Client: The target is the putative Se/S carrier protein-like domain-containing protein from Thermincola: MLQDIFNLTEFCVITFPNTQSALQAEKILTEEGAEFVLIPTPREISASCGLAVKCSRSNSERYLQILKAKRVPCGDTHYFNRPPRR

The starting antibody Fv is: VH: QVHLVQSGSELKKPGASVKVSCKASGYTFTIVNYKWVRQAPGQGLEWMGWIRVSSGETAYAQGFTGRFVFSLDTSVDTAFLEISSLKTEDTGIYYCATMKVYKFFGLVRTTGGLDVWGRGTLVTVSS VL: QSVLTQPPSASGTPGQSVNISCSGSSSNIGREDVYWYQQLPGTAPKLLIYRNNKRLSGVPDRFSGSKSDTSASLAISGLRSEDEADYYCATRVILLSKDLFGGGTKLTVL

Structure prediction before any mutation:
């Protein structure tokens, strides 16, 4: 279940302008019962904050809507389709 | 294992007040909110609202915005529901519930649903 | 009147299968996850199915959930007498910080 988030082949990464916003997002998404993991921002992504939210692609719009409704500043959302690792 | 222990049954007259408690104990996860659910005799489940542990922020469903007050005492891990100016239509079982939240290595594990429930508190309002 | 509509009753015989429907709208089931709760007589509800189709630990695999468009369904195969209970679908409208319960379905095992 939760290990599946680390292994997703189709996922999104939500970035943030700073660490405070990333931690605020983690708190809000947790309180709303979201399924995600807080990760170091992937090196492929140029962002000012080293923390990002990884979640399934199917959840990305819902989670962005939660964060917008709670006035959490968000950066860009990046979509990935990676082959199964290893 | 989590137990939400609710206070005992209450028999009240119309116009009185009642305060139902919900004490959390024995848990190894984070509690982020408490939700309250009413069930009138022979009826279905009716969501009343929630209170957030971190801030005390509350939300009430329509129909529960007046005489119903949620509160917390975090020093004893207890949530409260207070109902003022009781009416006979307030008769029912009042449940507290929460979701389990586990955090480790940046990962947040939760079902998003109410996977822990108190046993309920029967409130009877009768003249 | 519940926003999530369930049939008020359902029945089956031991060993048979039953589906319990839950009808909503694009503003709830159409965009939010569905949860199913079981309430055995005289007890508090308990969570069976979360996030549309995932079973909580300890729930038998004869219980399954599904969702299509604005409707959801709880399927129970291999009915047993202990399945006689009330079943509620539920969802959240996250933008409104609001939870919704269906009206409940009383399942009788004949």
């Amino acid at each position: 279940m939760l290990q599946d988030i680390f292994n997703l082949t189709e996922f999104c990464v939500i970035t943030f302008p700073n660490t405070q916003s990333a931690l605020q997002a983690e708190k809000i998404l947790t309180e709303e019962g979201a399924e995600f993991v807080l990760i170091p921002t992937p090196r492929e992504i140029s962002a000012s904050c080293g923390l990002a939210v990884k979640c399934s692609r199917s959840n990305s719009e819902r989670y962005l809507q939660i964060l917008k409704a709670k006035r959490v500043p968000c950066g860009d959302t990046h979509y990935f389709n990676r082959p199964p690792r290893r | 294992q989590v137990h939400l222990v609710q206070s005992g049954s209450e028999l009240k007259k119309p116009g009185a007040s009642v305060k139902v408690s919900c004490k959390a104990s024995g848990y190894t996860f984070t509690i982020v909110n408490y939700k309250w659910v009413r069930q009138a005799p022979g009826q279905g489940l009716e969501w009343m609202g929630w209170i957030r542990v971190s801030s005390g922020e509350t939300a009430y469903a329509q129909g529960f915005t007046g005489r119903f007050v949620f509160s917390l005492d975090t020093s004893v891990d207890t949530a409260f529901l207070e109902i003022s100016s009781l009416k006979t239509e307030d008769t029912g079982i009042y449940y507290c519930a929460t979701m389990k939240v586990y955090k480790f290595f940046g990962l947040v594990r939760t079902t998003g649903g109410l996977d822990v429930w108190g046993r309920g508190t029967l409130v009877t309002v009768s003249s | 009147q519940s926003v999530l509509t369930q049939p008020p009753s359902a029945s089956g015989t031991p060993g048979q299968s039953v589906n319990i429907s839950c009808s909503g709208s694009s503003s709830n089931i159409g965009r939010e996850d569905v949860y199913w709760y079981q309430q055995l007589p005289g007890t508090a509800p308990k969570l069976l199915i979360y996030r549309n189709n995932k079973r909580l630990s300890g729930v038998p695999d004869r219980f399954s959930g599904s969702k299509s468009d604005t409707s959801a369904s709880l399927a129970i195969s291999g009915l047993r007498s202990e399945d006689e209970a009330d079943y509620y679908c539920a969802t959240r409208v996250i933008l409104l910080s609001k939870d919704l319960f269906g009206g409940g379905t009383k399942l009788t095992v004949l």

Consultant: All structures and binding outcomes here are computed predictions, not measurements.

Client: I number each chain sequentially, marking the antibody's heavy and light chains H: and L: and leaving target residues unprefixed. What does L:Ile94 to Met do? This CDR-L3 isoleucine rests against Ile66.

Consultant: It is expected to help. Methionine keeps Ile66 and adds Glu32, Ala34, Arg62 and Tyr63, although the heavy chain loses polar contacts elsewhere. Its long, flexible side chain probably fits this patch better. The mutation is carried forward.

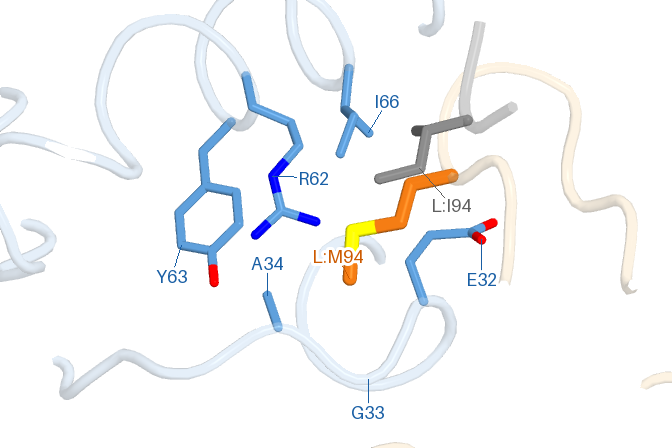
L:Ile94 to Met, old side chain gray and new orange, with target residues including Ala34, Tyr63 and Ile66 in blue. Throughout, dashed lines are the polar contacts of just the one model drawn; the discussion ignores those that don't recur across predictions.

Client: How about H:Asn33 to Asp with L:Glu32 to Asp? The first grazes Glu31; the second forms a salt bridge with Arg62.

Consultant: The pair is predicted to be tolerated, without gain, and is not kept. Both contacts persist, so a shorter acid apparently still serves Arg62.

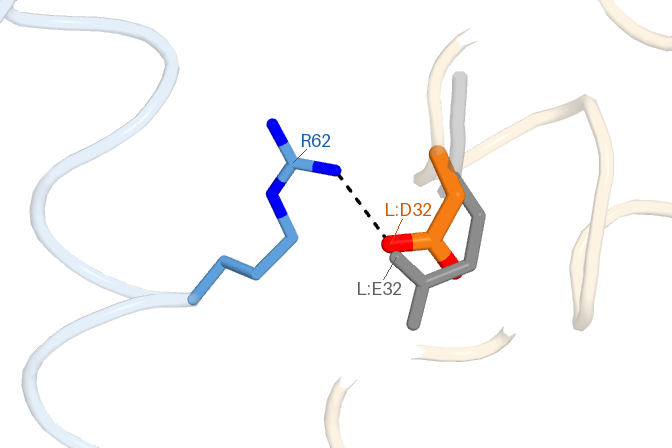
L:Glu32 to Asp beside Arg62.

Client: And L:Asp33 to Ala with L:Arg51 to Lys? The aspartate pairs with Arg62, while the CDR-L2 arginine lies against Glu35 and hydrogen-bonds to Gly33's backbone.

Consultant: This is expected to hurt badly. Lysine forms a salt bridge with Glu35 but loses the backbone bond, and alanine lets go of Arg62. Either loss could contribute.

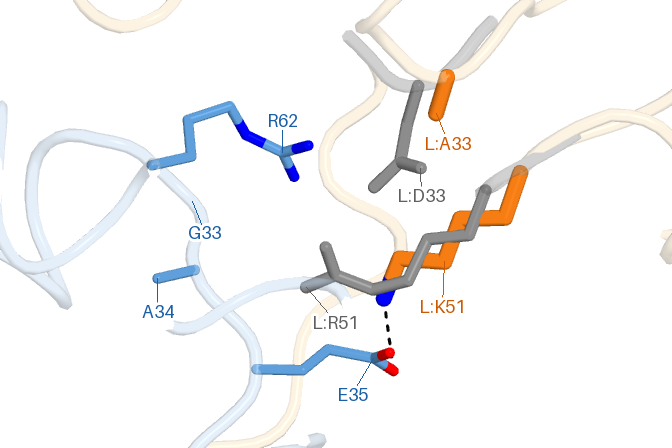
L:Asp33 to Ala and L:Arg51 to Lys near Gly33, Glu35 and Arg62.

Client: What about L:Tyr50 to Val, at a framework position that just brushes Met1?

Consultant: Little change is expected, so tyrosine stays. Valine makes no lasting target contact, suggesting that the ring contributes little in this design.

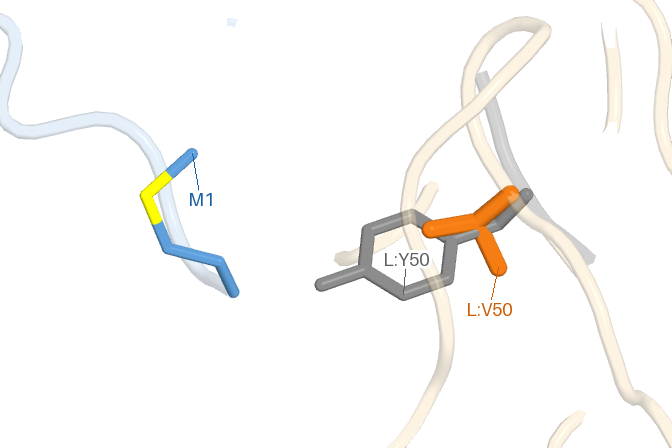
L:Tyr50 to Val near Met1.

Client: Suppose L:Arg51 to Gln comes with L:Met94 to Phe. Arginine contacts Gly33 and Glu35, and methionine covers the patch around Tyr63 and Ile66.

Consultant: Together they are predicted to be tolerated, leaving the best design so far unchanged. Glutamine hydrogen-bonds to Glu35, and phenylalanine lies against Arg62 and Gln65. The heavy chain regains a salt bridge to Glu26 and a backbone bond to Phe36, perhaps offsetting what is lost.

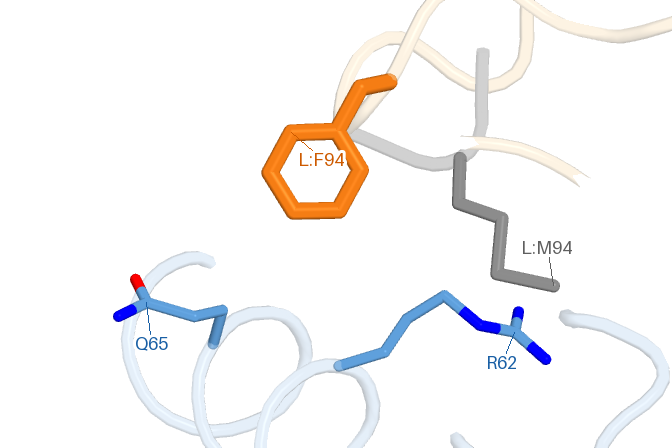
L:Met94 to Phe near Arg62 and Gln65, with the old binder superimposed on the new pose.

Client: What of L:Arg31 to Glu with L:Leu95 to Phe? The arginine's backbone bonds to Arg62, and the leucine touches Gln65.

Consultant: The combination is predicted to be damaging. The backbone bond survives and phenylalanine adds Ala69, but L:Met94 loses Ile66 and L:Lys54 loses its salt bridge with Glu35. The bulkier ring may disturb its neighbour, though the charge reversal could also be responsible.

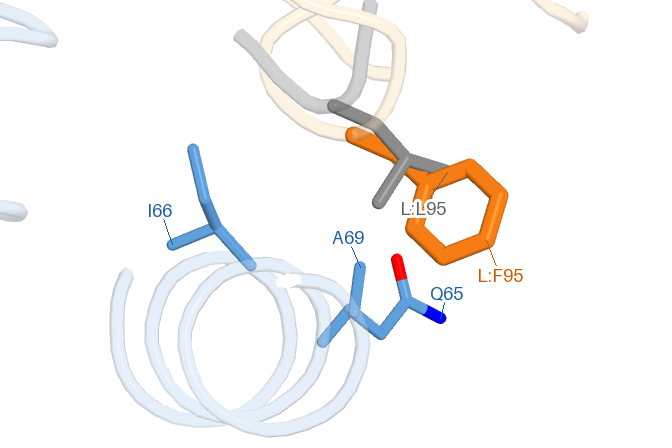
L:Leu95 to Phe beside Gln65, Ile66 and Ala69.

Client: In CDR-L3, L:Arg92 forms a salt bridge with the target's Glu32. How does L:Arg92 to Trp fare?

Consultant: It is expected to be neutral and is not adopted. Tryptophan lies against Glu32 and hydrogen-bonds to its side chain and backbone, while L:Ser97 loses its bond there. The new contacts plausibly compensate for the missing charge pair.

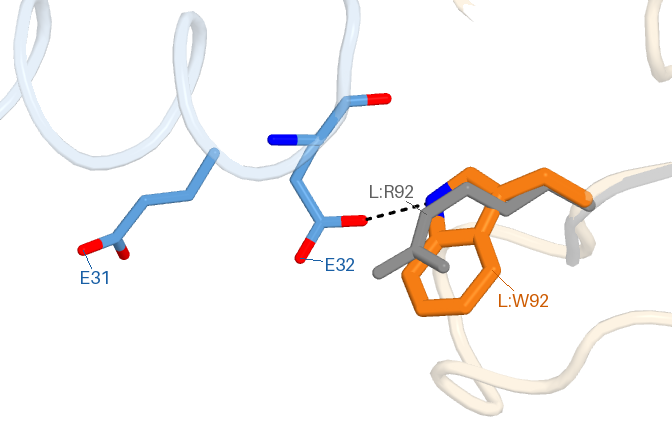
L:Arg92 to Trp beside the target's Glu31 and Glu32.

Client: And H:Asn33 to Asp with L:Glu32 to Tyr? Again, the old residues skim Glu31 and pair with Arg62, respectively.

Consultant: That design is expected to hurt binding. Tyrosine touches Arg62 without a salt bridge, and bridges from L:Lys54 and L:Arg92 also disappear. Since the same heavy-chain mutation is tolerated alongside L:Asp32, tyrosine is the likely cause: this position seems to favor an acid.

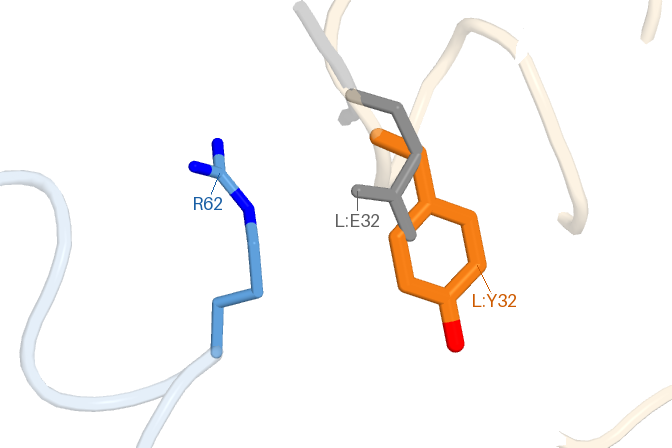
L:Glu32 to Tyr beside Arg62.

Client: What happens with H:Gly112 to Tyr? This CDR-H3 glycine only just reaches Gly33.

Consultant: It is predicted to be severely damaging. No reliable bound arrangement emerges, so there are no new contacts to interpret. Perhaps the ring has no room, or the loop needs glycine's flexibility.

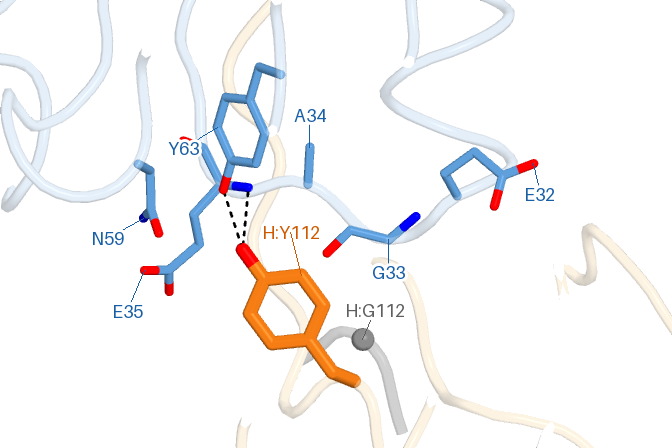
H:Gly112 to Tyr, with target residues including Gly33, Glu35 and Tyr63.

Client: Take L:Asp33 to Glu, lengthening a CDR-L1 acid that pairs with Arg62.

Consultant: The extra length is predicted to be tolerated, but aspartate stays. Glutamate keeps the salt bridge, which may explain the tie despite its approach to the similarly charged Glu35.

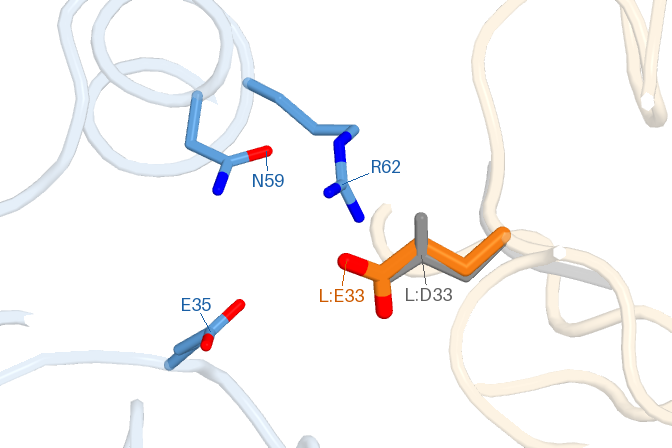
L:Asp33 to Glu among Glu35, Asn59 and Arg62.

Client: How about L:Met94 to Leu? Methionine touches Glu32, Ala34, Arg62, Tyr63 and Ile66.

Consultant: Leucine is expected to hurt. It makes only glancing contact with Glu32, Arg62 and Ile66. Like the original isoleucine, it is branched and shorter than methionine, so reach and shape seem to matter beyond hydrophobicity.

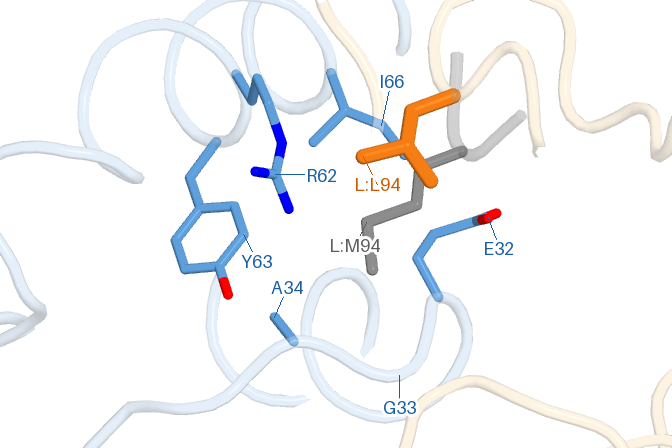
L:Met94 to Leu near the target's Glu32, Arg62 and Ile66.

Client: And H:Arg52 to Asn? This CDR-H2 arginine bridges to Glu31 and Glu32 but sits near the positive Lys70.

Consultant: Predicted binding hardly moves, and arginine remains. Asparagine hydrogen-bonds to Glu31. That bond, with relief from Lys70's repulsion, may balance the lost salt bridges.

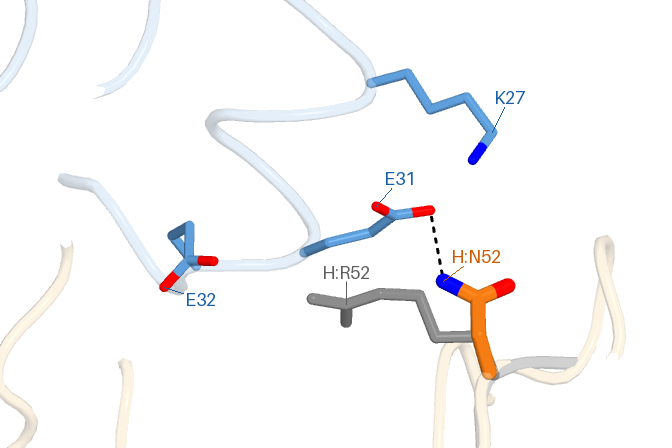
H:Arg52 to Asn near the target's Lys27, Glu31 and Glu32.

Client: What about H:Thr111 to Val with L:Ser97 to Asn? The threonine has no stable target contact; the serine hydrogen-bonds to Glu32.

Consultant: Together they are expected to hurt. Neither new residue holds on to the target. The serine's bond is gone, but the tolerated L:Arg92 to Trp design also lacks it, so the contacts don't fully explain this.

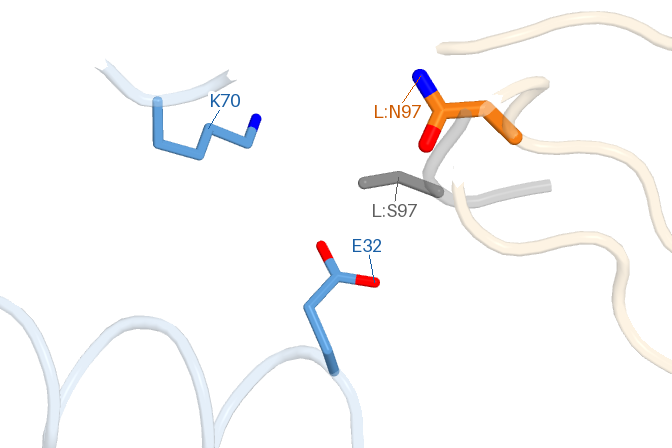
L:Ser97 to Asn near the target's Glu32 and Lys70.

Client: Consider H:Asn33 to Arg, in CDR-H1, where asparagine grazes Glu31.

Consultant: This is predicted to be advantageous and joins L:Met94 in the best design so far. Arginine forms a salt bridge with Glu32 as H:Arg52 gives up its own, and L:Arg92 gains contacts there. A long, positive side chain probably suits this acidic helix end, even though CDR-H3 loses some packing.

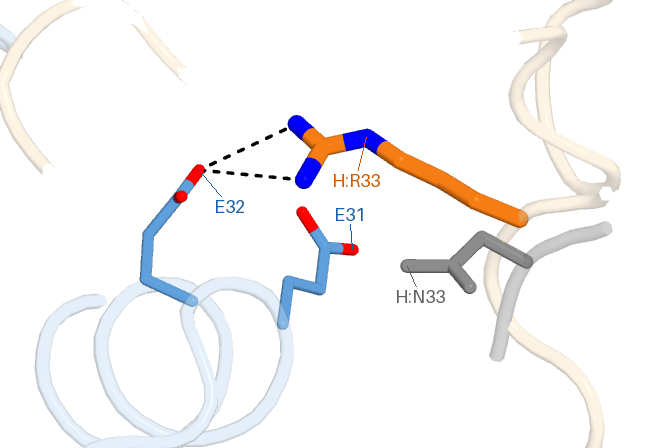
H:Asn33 to Arg beside the target's Glu31 and Glu32.

Client: On that design, what do H:Val101 to Ile and L:Arg92 to Trp do? Valine touches Thr30, while arginine holds Glu32 through packing, a salt bridge and a bond to its backbone.

Consultant: The pair is expected to help, and both are kept. Isoleucine stays on Thr30; tryptophan lies against Glu32 and hydrogen-bonds to it. Isoleucine may fill its space better, or tryptophan, neutral by itself earlier, may suit Glu32 now that H:Arg33 supplies a charge. Neither can take sole credit.

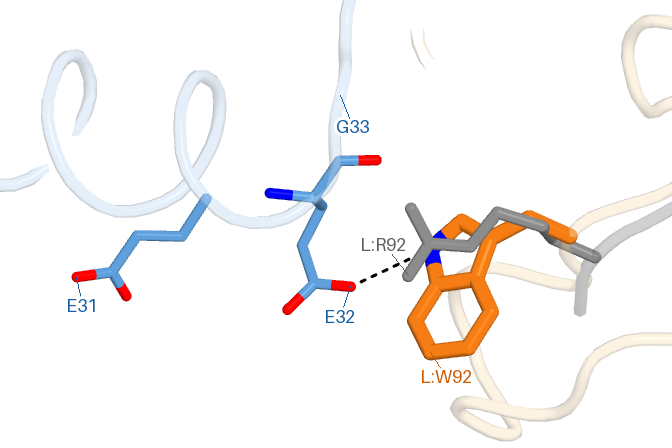
L:Arg92 to Trp beside the target's Glu31, Glu32 and Gly33.

Client: And L:Arg51 to Asn? The arginine now bonds to the backbones of Gly33 and Ala34 and leans on Glu35.

Consultant: It is predicted to be highly damaging. Asparagine hydrogen-bonds to Glu35 but seems too short to reach those backbones. Elsewhere, L:Lys54 loses Asp4, and L:Leu95 leaves Gln65 and Ile66. Glutamine is tolerated without a backbone bond in the earlier design with L:Phe94, so the cost probably depends on the replacement and its surroundings.

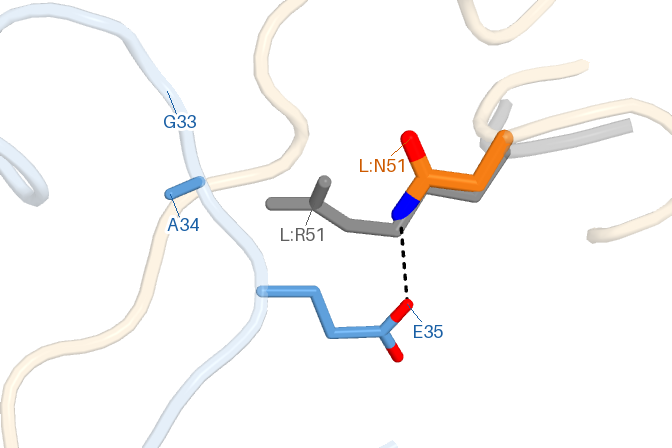
L:Arg51 to Asn beside Gly33, Ala34 and Glu35.

Client: What of H:Val108 to Leu with H:Arg109 to Ser? In CDR-H3, the valine touches Thr30 and the arginine touches Met1 and Leu2.

Consultant: This combination is predicted to be advantageous and is kept. Those contacts remain, while H:Tyr102 and L:Tyr50 gain Met1 and H:Phe104 gains Leu2. Better packing around the target's N-terminus may outweigh losses that include the L:Asp33 salt bridge, but the two mutations' effects cannot be separated.

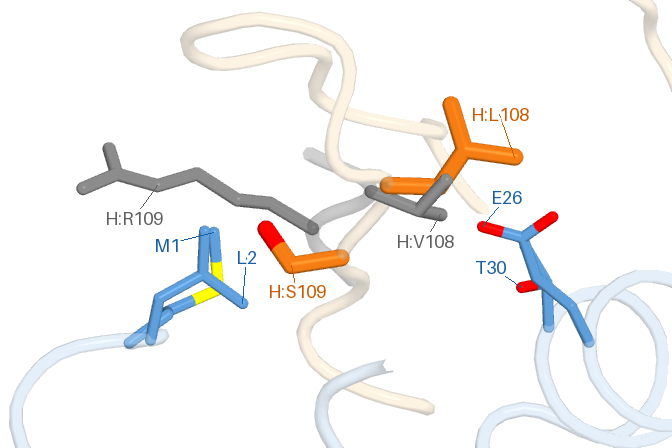
H:Val108 to Leu and H:Arg109 to Ser near Met1, Leu2 and Thr30.

Client: Which design is best overall?

Consultant: The one combining L:Ile94 to Met, H:Asn33 to Arg, H:Val101 to Ile, L:Arg92 to Trp, H:Val108 to Leu and H:Arg109 to Ser. Its interface is modelled confidently, and its predicted binding is far better than the starting design's: VH: QVHLVQSGSELKKPGASVKVSCKASGYTFTIVRYKWVRQAPGQGLEWMGWIRVSSGETAYAQGFTGRFVFSLDTSVDTAFLEISSLKTEDTGIYYCATMKIYKFFGLLSTTGGLDVWGRGTLVTVSS VL: QSVLTQPPSASGTPGQSVNISCSGSSSNIGREDVYWYQQLPGTAPKLLIYRNNKRLSGVPDRFSGSKSDTSASLAISGLRSEDEADYYCATWVMLLSKDLFGGGTKLTVL

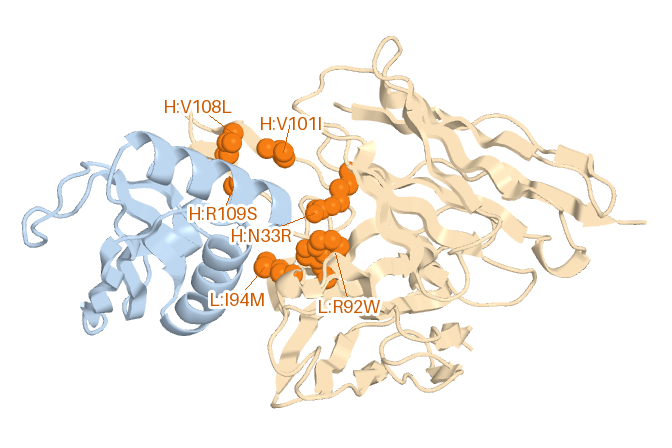
The final complex, target pale blue and binder pale orange, with mutated side chains as orange spheres.

Client: So what does this target want from a binder?

Consultant: The predictions favor positive charge facing Glu31 and Glu32, notably arginine at H:33, and flexible methionine at L:94 against Ala34, Arg62, Tyr63 and Ile66. They favor keeping arginine at L:51 for the backbone of the Gly33 loop, and an acid at L:32 for Arg62. CDR-H3 supplies hydrophobic cover for Thr30, Met1, Leu2 and Phe6. The gains from H:Ile101 with L:Trp92, and from H:Leu108 with H:Ser109, are supported only as pairs.

They disfavor branched leucine or isoleucine at L:94, tyrosine at L:32 and, most strongly among single mutations, asparagine at L:51 or a bulky tyrosine in place of H:Gly112.